Study questions on a minibinder for the histidine protein kinase SLN1

The target is the histidine protein kinase SLN1 from saccharomyceta, and the chain used here may be only one of its domains. Yeast Sln1 is known as a sensor of osmotic stress. The binder is a minibinder of 63 residues. Every structure and every binding outcome below is computed, not measured, so whether any of these designs really binds is unknown.

Target sequence: GPGDISHLRVLVAEDNLVNQEVISRMLKQEGITNLTMACNGAKAIDFVKESIENNENFDLIFMDVQMPEVDGLKATKMIRKNLQYNKPIIALTAFADESNVKECLNSGMSGFITKPISKTNIKKVLVEFLSN
Starting binder sequence: MSVKSSNGELVELDLSNFTKEEIKEFFDRLEELGYDKIIVPTEDDNKVFTDVESFFKYLESQQ

Modelled complex:
Amino acid sequence: GPGDISHLRVLVAEDNLVNQEVISRMLKQEGITNLTMACNGAKAIDFVKESIENNENFDLIFMDVQMPEVDGLKATKMIRKNLQYNKPIIALTAFADESNVKECLNSGMSGFITKPISKTNIKKVLVEFLSN
Amino acid sequence: MSVKSSNGELVELDLSNFTKEEIKEFFDRLEELGYDKIIVPTEDDNKVFTDVESFFKYLESQQ
């Protein structure tokens, strides 16, 4: 059931140390034990490539939209197109207006969570992608 | 609410569903990372706390 998510492989791409700590704690409290943290978009791409090569694909990616150099939109486009990753990618974004949401979806993201990240929204995403 | 680093970086937080123990562990970790100010907005001014126990005392006084 929903309480047996310990086997899921989750990647979080987030450059801010506080936000890394917040989402890591929230995911662990929900039972995620296999968590990879990427501090920028380039490393997120590298981790996904490595995971595919090792046949250890991530089940879910949380992708901060605003990261320096390689932002979350660019990283998502590369992960979708260049690496053929087809599982959920959830945007972490400060801005949920119509134009920003459309841009996230056009990049290949599956959904979004607005910052500041809450336990409620993390749980909703985990339930949605486990129980469909 | 927010936390602030020694170099002035502000990060907004939503801890609404955390227990007191979870909040304490979290702020202990953030202090290790250089975020030593807890900022709580009020109607007039921001309240600033430099330790978690002062923050907890403030929260209790608001009940």

The site on the target combines a helix with nearby loops. The helix offers greasy side chains (Leu17, Val18, Val22, Met26) among charged and polar ones (Asn19, Glu21, Arg25, Gln29). The loops add Asn16, Pro116, Ile117 and Ser118, with Lys119 beside them at the start of another helix.

In the starting model, binder residues Val3, Val11, Leu30 and Tyr35 rest against target Val18. Binder Phe18 covers target Met26 and Lys119, and binder Phe26 lies over target Glu21, Val22 and Arg25. Binder Glu22 pairs with target Lys119, and binder Arg29 with target Glu21. In each trial, the parent is the best design so far.

Trial 1. If you have time, could you check for me whether Glu12Ile/Tyr35Phe gives the target a stronger partner than the parent?

Result: No, a much weaker one is predicted, and the parent stays. In the parent, Glu12 on strand 2 touches target Pro116, and Tyr35 in a loop touches target Val18. The variant has no trustworthy docked model, so its new contacts cannot be read. Losing a charge and a hydroxyl may both matter, but the trial cannot separate them.

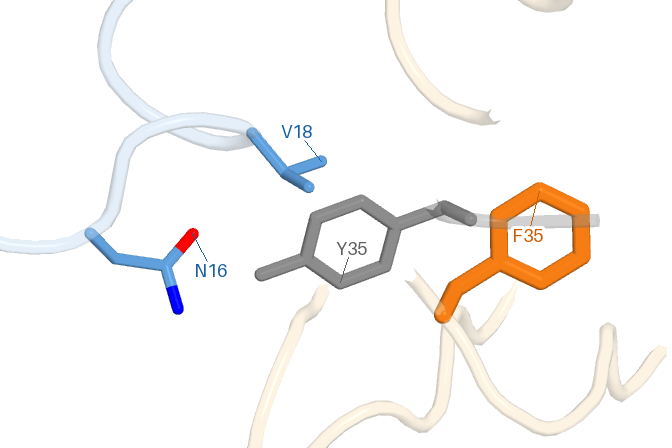
Close-up of Tyr35Phe, with the old side chain gray, the new one orange, and target residues Asn16 and Val18 blue. In every panel, a dashed line is a polar contact in that particular model; the text counts only contacts that most of the models share.

Trial 2. What happens to binding of the target when the binder carries Glu22Tyr/Leu33Met/Tyr35Phe?

Result: Binding probably deteriorates, by a wide margin, so the parent is kept. Glu22 on helix 1 hydrogen-bonds to target Gln29 and forms a salt bridge with target Lys119, while Leu33 only grazes target Leu17. Tyrosine has no carboxylate to pair with the lysine, a likely part of the loss, though the model is too uncertain to show it.

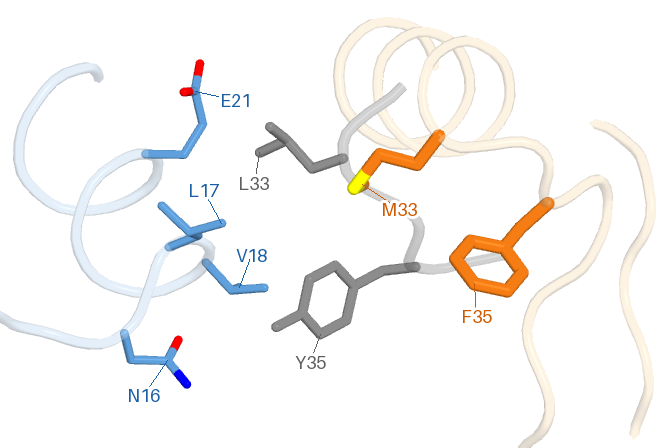
Close-up of Tyr35Phe and Leu33Met, laid onto the earlier design's pose, with target residues Asn16, Leu17, Val18 and Glu21.

Trial 3. Would the binder bind better or worse after Leu13Ile/Phe18Tyr/Tyr35His?

Result: Worse, apparently, and by a lot in the prediction; the parent remains. Leu13 on strand 2 has only light contact with target Val18, Val22 and Pro116. Phe18, in a loop, lies on target Met26 and Lys119. The added hydroxyl of Tyr18 may sit poorly near the methionine, but no reliable pose confirms this, and any of the mutations could be responsible.

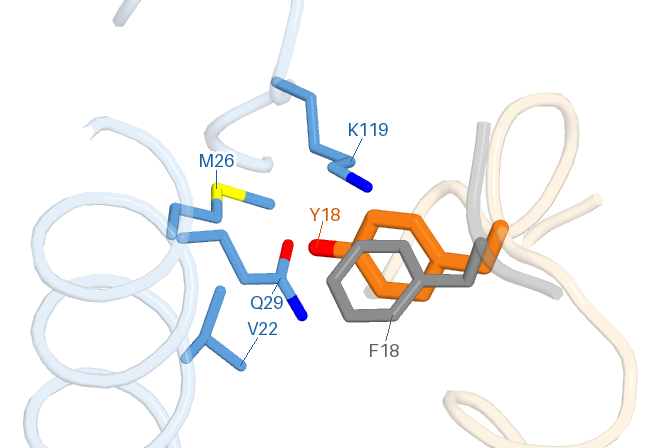
Close-up of Phe18Tyr, laid onto the earlier design's pose, with target residues Val22, Met26, Gln29 and Lys119.

Trial 4. Answer with up, down, or flat: how does the Phe26Leu/Phe27Ala variant affect binding?

Result: Up, by a large predicted step, and this variant becomes the parent. Both residues are on helix 1. Phe26 covers target Glu21, Val22 and Arg25, whereas Leu26 keeps only Val22. Position 27 has no steady target contact before or after. Leucine may simply be a better size beside the valine, but fewer contacts do not explain so large a gain, and the pair is not separated.

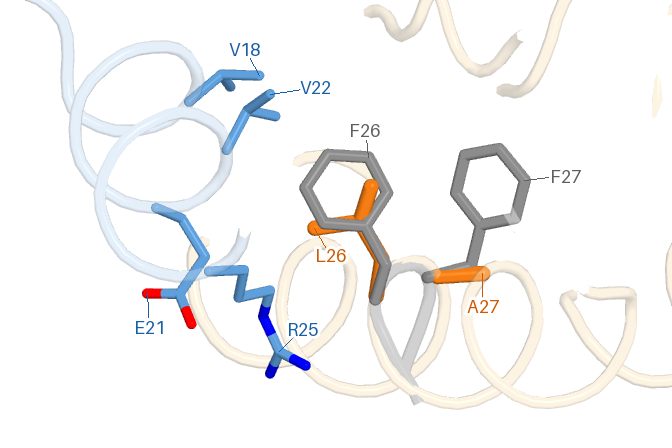
Close-up of Phe26Leu and Phe27Ala, with target residues Val18, Glu21, Val22 and Arg25.

Trial 5. I'd be very thankful if you could tell me whether the Val11Leu/Phe18Lys variant loses or gains affinity relative to the parent.

Result: It loses affinity, heavily, according to the prediction, and the parent holds. Val11 on strand 2 touches target Val18, and Phe18 touches target Met26 and Lys119. Lys18 would bring a positive charge towards the target's own lysine, a plausible source of repulsion. The variant's interface is not resolved with any confidence.

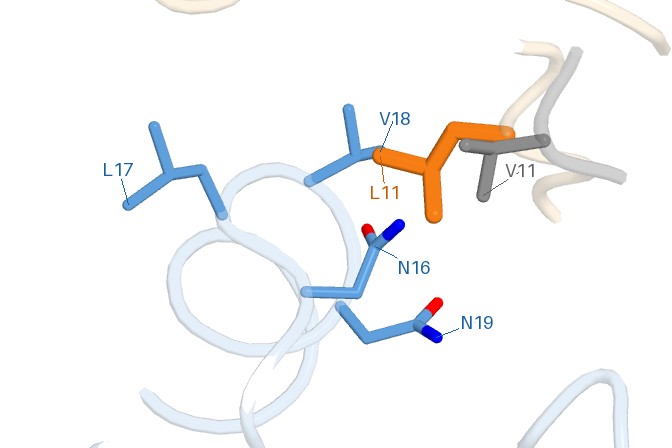
Close-up of Val11Leu, laid onto the earlier design's pose, with target residues Asn16, Leu17, Val18 and Asn19.

Trial 6. Could you check whether Glu22Asp/Leu30Thr makes a stronger partner for the target than the parent?

Result: No, a far weaker one is expected, and the parent stays. Both positions are on helix 1. Glu22 serves target Gln29 and Lys119, and Leu30 rests on target Val18 and Glu21. Threonine is smaller and more polar than leucine, which probably suits the valine less. The new contacts cannot be trusted, and Glu22Asp is not cleared or blamed by this trial alone.

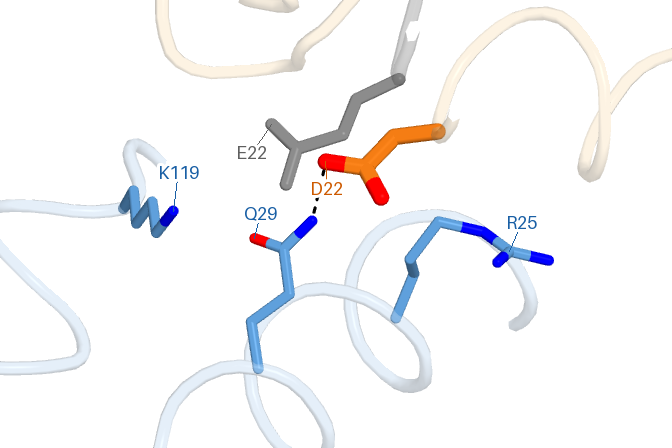
Close-up of Glu22Asp, with target residues Arg25, Gln29 and Lys119.

Trial 7. What happens to binding when the binder carries Asn17Trp/Glu22His?

Result: Binding probably deteriorates, again by a large margin, and the parent is retained. In its loop, Asn17 makes a backbone hydrogen bond to target Lys119 and another hydrogen bond to target Thr120. Trp17 gives up both and spreads over target Met26, Gln29 and Lys119. His22 keeps Gln29 but not the salt bridge with Lys119. Tryptophan's bulk may disturb the loop, since Asp14 and Phe18 also lose contacts, with target Ser118 and Lys119 respectively.

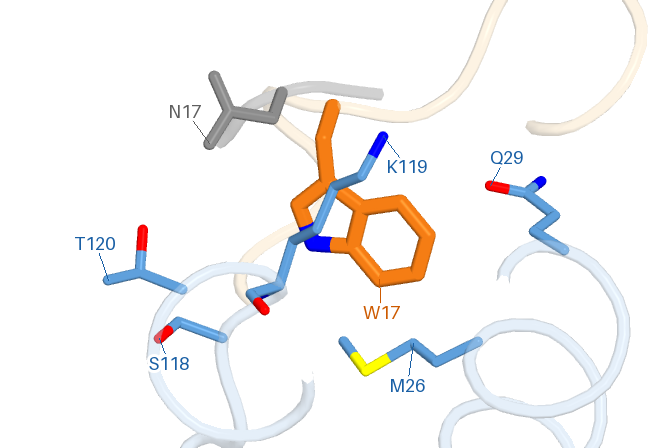
Close-up of Asn17Trp, with target residues Met26, Gln29, Ser118, Lys119 and Thr120.

Trial 8. Would the binder bind better or worse after Glu22Asp/Ala27Met?

Result: Neither, it should be similar by prediction, and the parent is not replaced. Asp22 keeps the hydrogen bond to target Gln29 but loses the salt bridge with target Lys119. Met27, like Ala27, has no steady target contact. Elsewhere, binder Glu25 now pairs with target Arg25, and Leu26 reaches target Glu21 and Arg25. The new charge pair may offset the lost one.

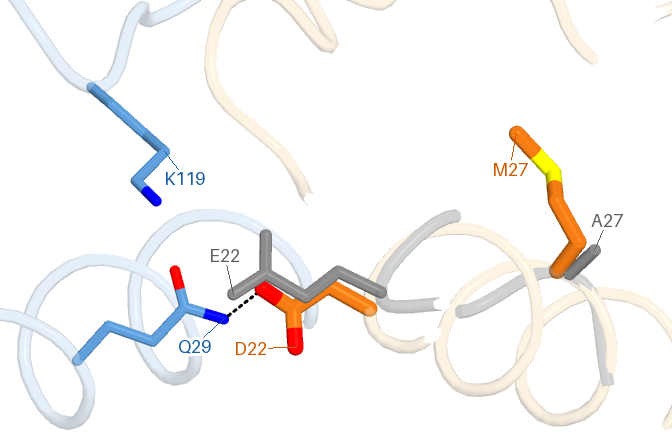
Close-up of Glu22Asp and Ala27Met, with target residues Gln29 and Lys119.

Trial 9. Up, down, or flat: how does the Phe18Met/Leu26Glu variant affect binding?

Result: Down, and steeply, in the prediction; the parent stands. Phe18 lies on target Met26 and Lys119, and Leu26 on target Val22. Glu26 would set a charge against that greasy valine, a likely penalty. Met18 remains greasy but lacks an aromatic ring. With no dependable pose, the two effects cannot be told apart.

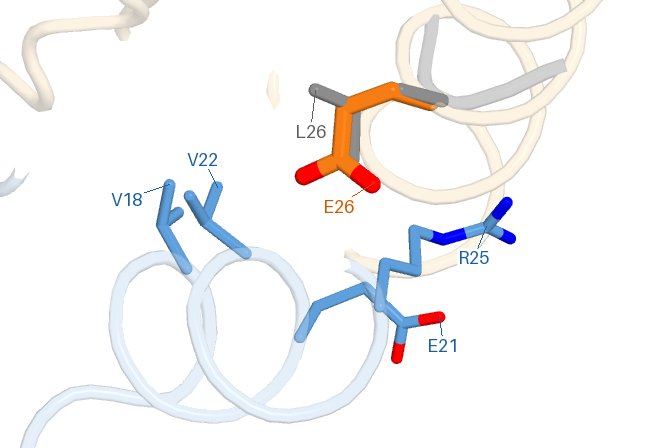
Close-up of Leu26Glu, laid onto the earlier design's pose, with target residues Val18, Glu21, Val22 and Arg25.

Trial 10. Please tell me whether the Glu22Asp/Leu30Phe variant loses or gains affinity relative to the parent.

Result: It gains affinity, a clear predicted improvement, and it becomes the new parent. Asp22 hydrogen-bonds to target Gln29 and pairs with target Arg25 instead of Lys119. Phe30 touches target Val18 and Val22, where Leu30 had Val18 and Glu21. The larger greasy ring probably suits the two valines. Binder Leu15 and Phe18 also gain contacts, with target Val22 and with Arg25 and Gln29, but the mutations' shares remain unknown.

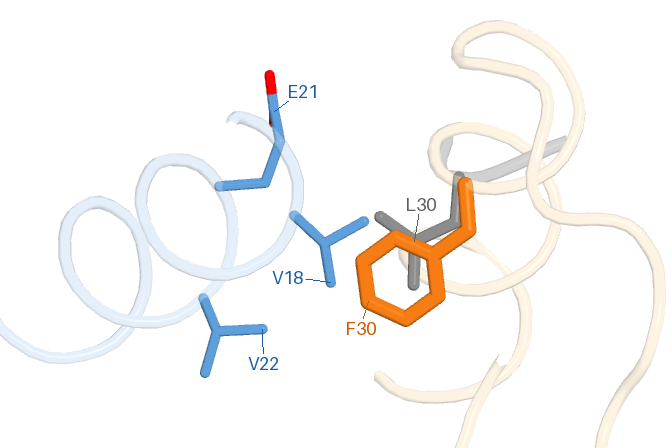
Close-up of Leu30Phe, with target residues Val18, Glu21 and Val22.

Trial 11. Could you check whether Asp14Gly/Tyr35Leu gives the target a stronger partner than the parent?

Result: No, a much weaker one is predicted, so the parent is unchanged. Asp14, in a loop, lies against target Pro116 and Ser118, and Tyr35 against target Val18. Glycine has no side chain to make the first contact, which may contribute. Leu35 is greasy but lacks tyrosine's ring and hydroxyl. No firm pose shows which change costs more.

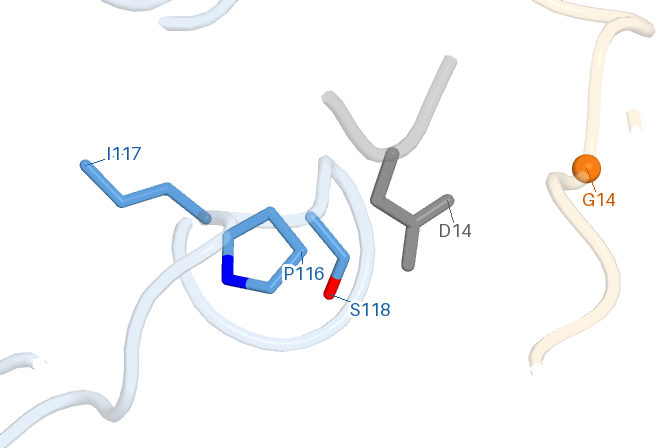
Close-up of Asp14Gly, laid onto the earlier design's pose, with target residues Pro116, Ile117 and Ser118.

Trial 12. What happens to binding of the target when the binder carries Glu9Ile/Phe30Tyr?

Result: Binding probably deteriorates, badly, and the parent is kept. Glu9 on strand 2 hydrogen-bonds to target Asn16, something isoleucine's side chain cannot do. Phe30 sits on target Val18 and Val22, where tyrosine would add a polar hydroxyl. The docked arrangement is unreliable, so the loss cannot be divided between them.

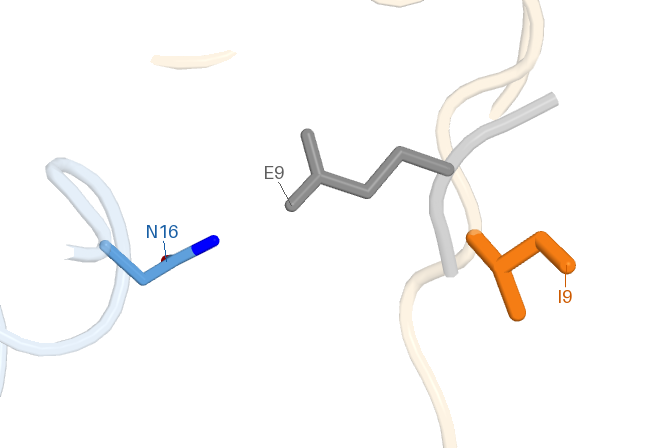
Close-up of Glu9Ile, laid onto the earlier design's pose, with target residue Asn16.

Trial 13. Better or worse binding after Glu12Phe/Leu26Asn/Tyr35Asp?

Result: Worse, apparently, with a large predicted drop, and the parent stays. Glu12 touches target Pro116, Leu26 now covers target Glu21, Val22 and Arg25, and Tyr35 touches target Val18. Asn26 and Asp35 both put polar groups where the parent has greasy contact with valines, a probable handicap. The variant's own contacts are unclear.

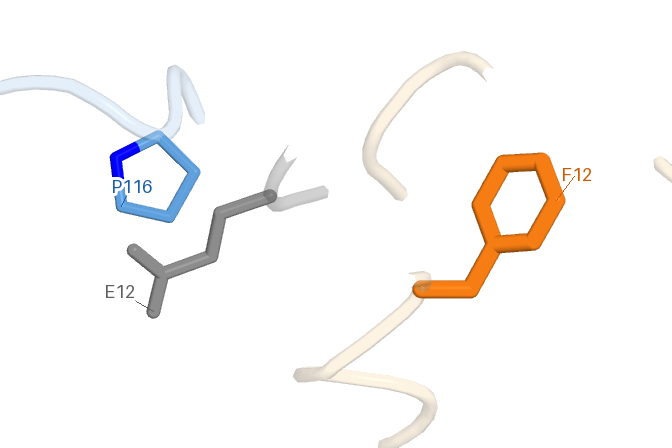
Close-up of Glu12Phe, laid onto the earlier design's pose, with target residue Pro116.

Trial 14. Up, down, or flat: what does the Ser5Asn/Asn17Gly/Glu25Asp variant do to binding?

Result: Up, a clear gain in the prediction, and it becomes the parent. Position 5 on strand 1 has no steady target contact either way. Gly17 keeps the backbone hydrogen bond to target Lys119 but drops the side-chain contact and the bond to Thr120. Asp25 on helix 1 preserves the salt bridge with target Arg25. Glu9 loses its hydrogen bond to target Asn16. The contacts do not explain the gain, and no single mutation can claim it.

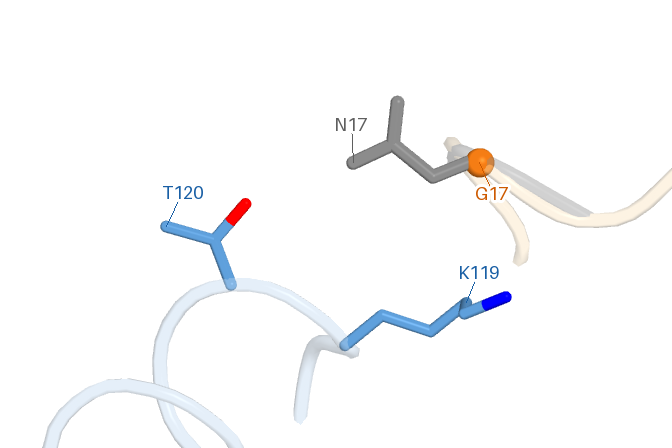
Close-up of Asn17Gly, with target residues Lys119 and Thr120.

Trial 15. Does the Glu12Pro/Tyr58Trp variant lose or gain affinity relative to the parent?

Result: Neither gain nor loss is predicted, and the parent remains. Pro12 has only slight contact with target Asn19 and Pro116, while position 58 on helix 2 has no steady target contact with either residue. Glu9 regains its hydrogen bond to target Asn16, which may compensate for the weaker touch at position 12.

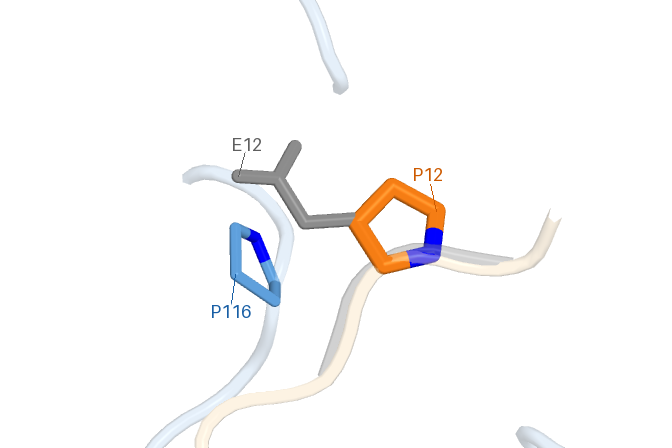
Close-up of Glu12Pro, with target residue Pro116.

Trial 16. Could you check whether Glu12Pro/Phe49Leu gives the target a stronger partner than the parent?

Result: No, a weaker one is predicted, and the parent holds. Pro12 still rests against target Pro116, and position 49 on strand 4 has no steady target contact before or after. The contacts therefore do not explain the loss. Since Glu12Pro came through Trial 15 level, Phe49Leu is a suspect, perhaps through the binder's own fold, but this is not proven.

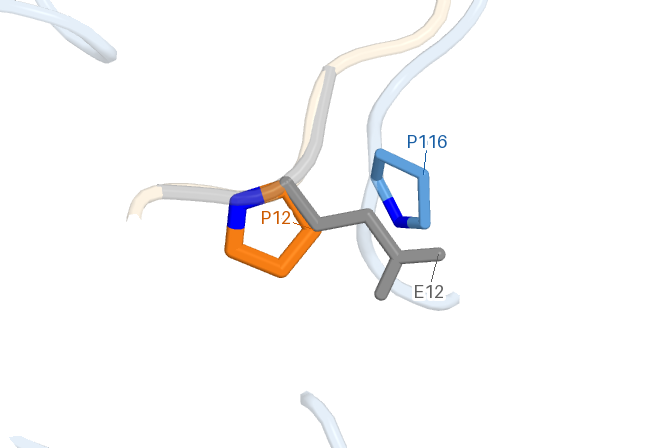
Close-up of Glu12Pro in this variant, with target residue Pro116.

Trial 17. What happens to binding when the binder carries Phe18Val/Phe30Met?

Result: Binding probably deteriorates, by a large margin, and the parent is retained. Phe18 covers target Arg25, Met26, Gln29 and Lys119, but Val18 keeps only Lys119. Met30 holds target Val18 and loses Val22. Smaller or non-aromatic side chains probably cover this surface less well. Gly17's backbone hydrogen bond to target Lys119 also disappears, along with contacts from Leu13 and Leu15.

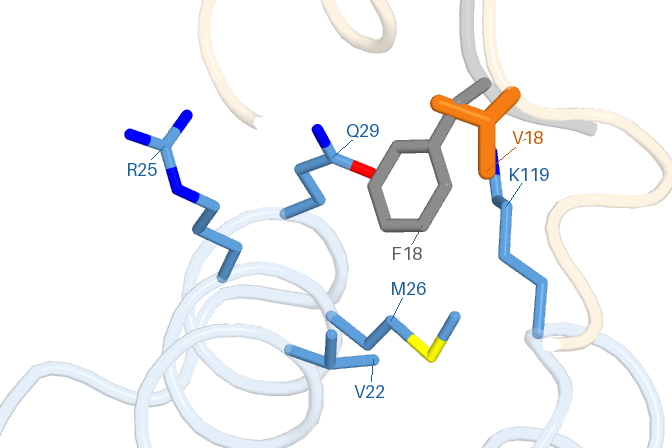
Close-up of Phe18Val, with target residues Val22, Arg25, Met26, Gln29 and Lys119.

Trial 18. Would the binder bind better or worse after Leu13His/Ser16Thr?

Result: Worse, apparently, by a plain predicted margin, so the parent stays. His13 touches target Val18 and Val22 and hydrogen-bonds to target Asn19, where Leu13 has only Val18. Position 16, in a loop, merely brushes target Lys119 either way. Glu9 regains its bond to target Asn16, but Val3 leaves Val18. A more polar side chain beside the valines may cost more than its hydrogen bond returns.

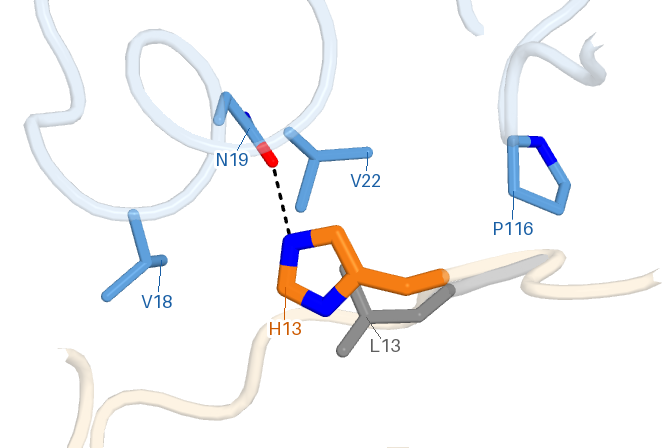
Close-up of Leu13His, with target residues Val18, Asn19, Val22 and Pro116.

Trial 19. Up, down, or flat: how does the Phe30Tyr/Leu33Ala variant affect binding?

Result: Down, by a large predicted margin, and the parent is not replaced. Phe30 rests on target Val18 and Val22, and Leu33, further along helix 1, on target Leu17 and Val18. Alanine is much smaller than leucine and probably leaves part of that greasy surface uncovered. No dependable pose is available to weigh it against the tyrosine.

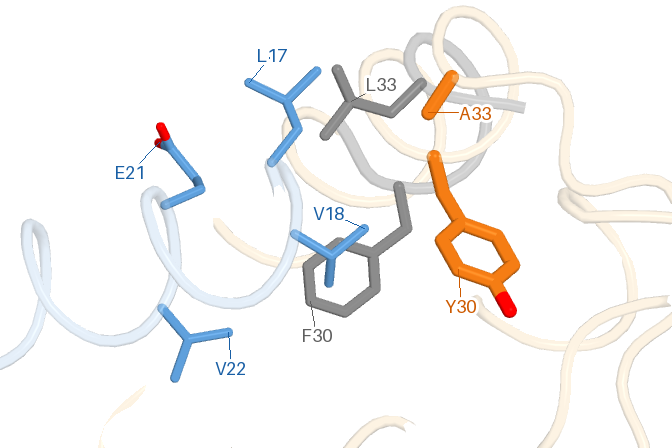
Close-up of Phe30Tyr and Leu33Ala, with target residues Leu17, Val18, Glu21 and Val22.

The best design overall is the variant from Trial 14, which also carries the mutations kept from Trials 4 and 10. It is predicted to bind far better than the starting design, and its modelled interface is confident.

Final binder sequence: MSVKNSNGELVELDLSGFTKEDIKDLADRFEELGYDKIIVPTEDDNKVFTDVESFFKYLESQQ

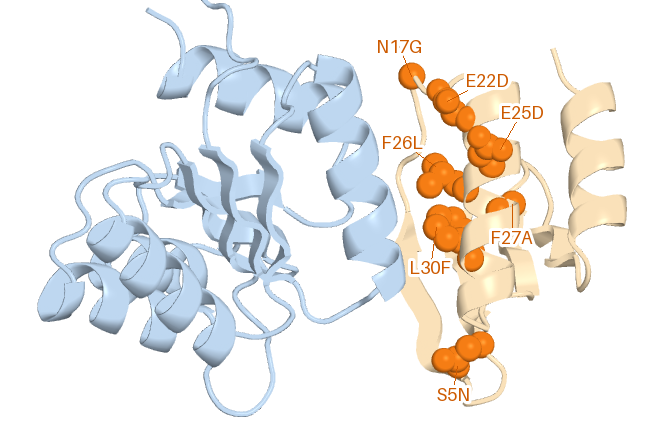
The whole final complex, with the target pale blue, the binder pale orange, and side chains that differ from the start shown as orange spheres.

What does this target want from a binder? The predictions favor a greasy face on helix 1 against target Leu17, Val18 and Val22: leucine at 26, phenylalanine at 30 and leucine at 33. Polar replacements at 26 and 30 all came in variants that fell sharply, as did methionine at 30. Phenylalanine is also favored at 18, where tyrosine, lysine, methionine and valine each appeared in much weaker variants. Tyr35 is best left alone, since every variant that replaced it dropped far.

Around that face, acidic side chains suit target Arg25 and Gln29. Aspartate at 22 and 25 is present in the best design, though Glu22Asp gave mixed results depending on its partners. Arg29 faces target Glu21 and was never varied. At 17, compact glycine keeps the backbone bond to target Lys119, while tryptophan came with a large loss. Asp14 and Leu13 look worth keeping, and proline at 12 is level at best. Most mutations were tried in company, so these preferences are leads to test singly, not settled rules.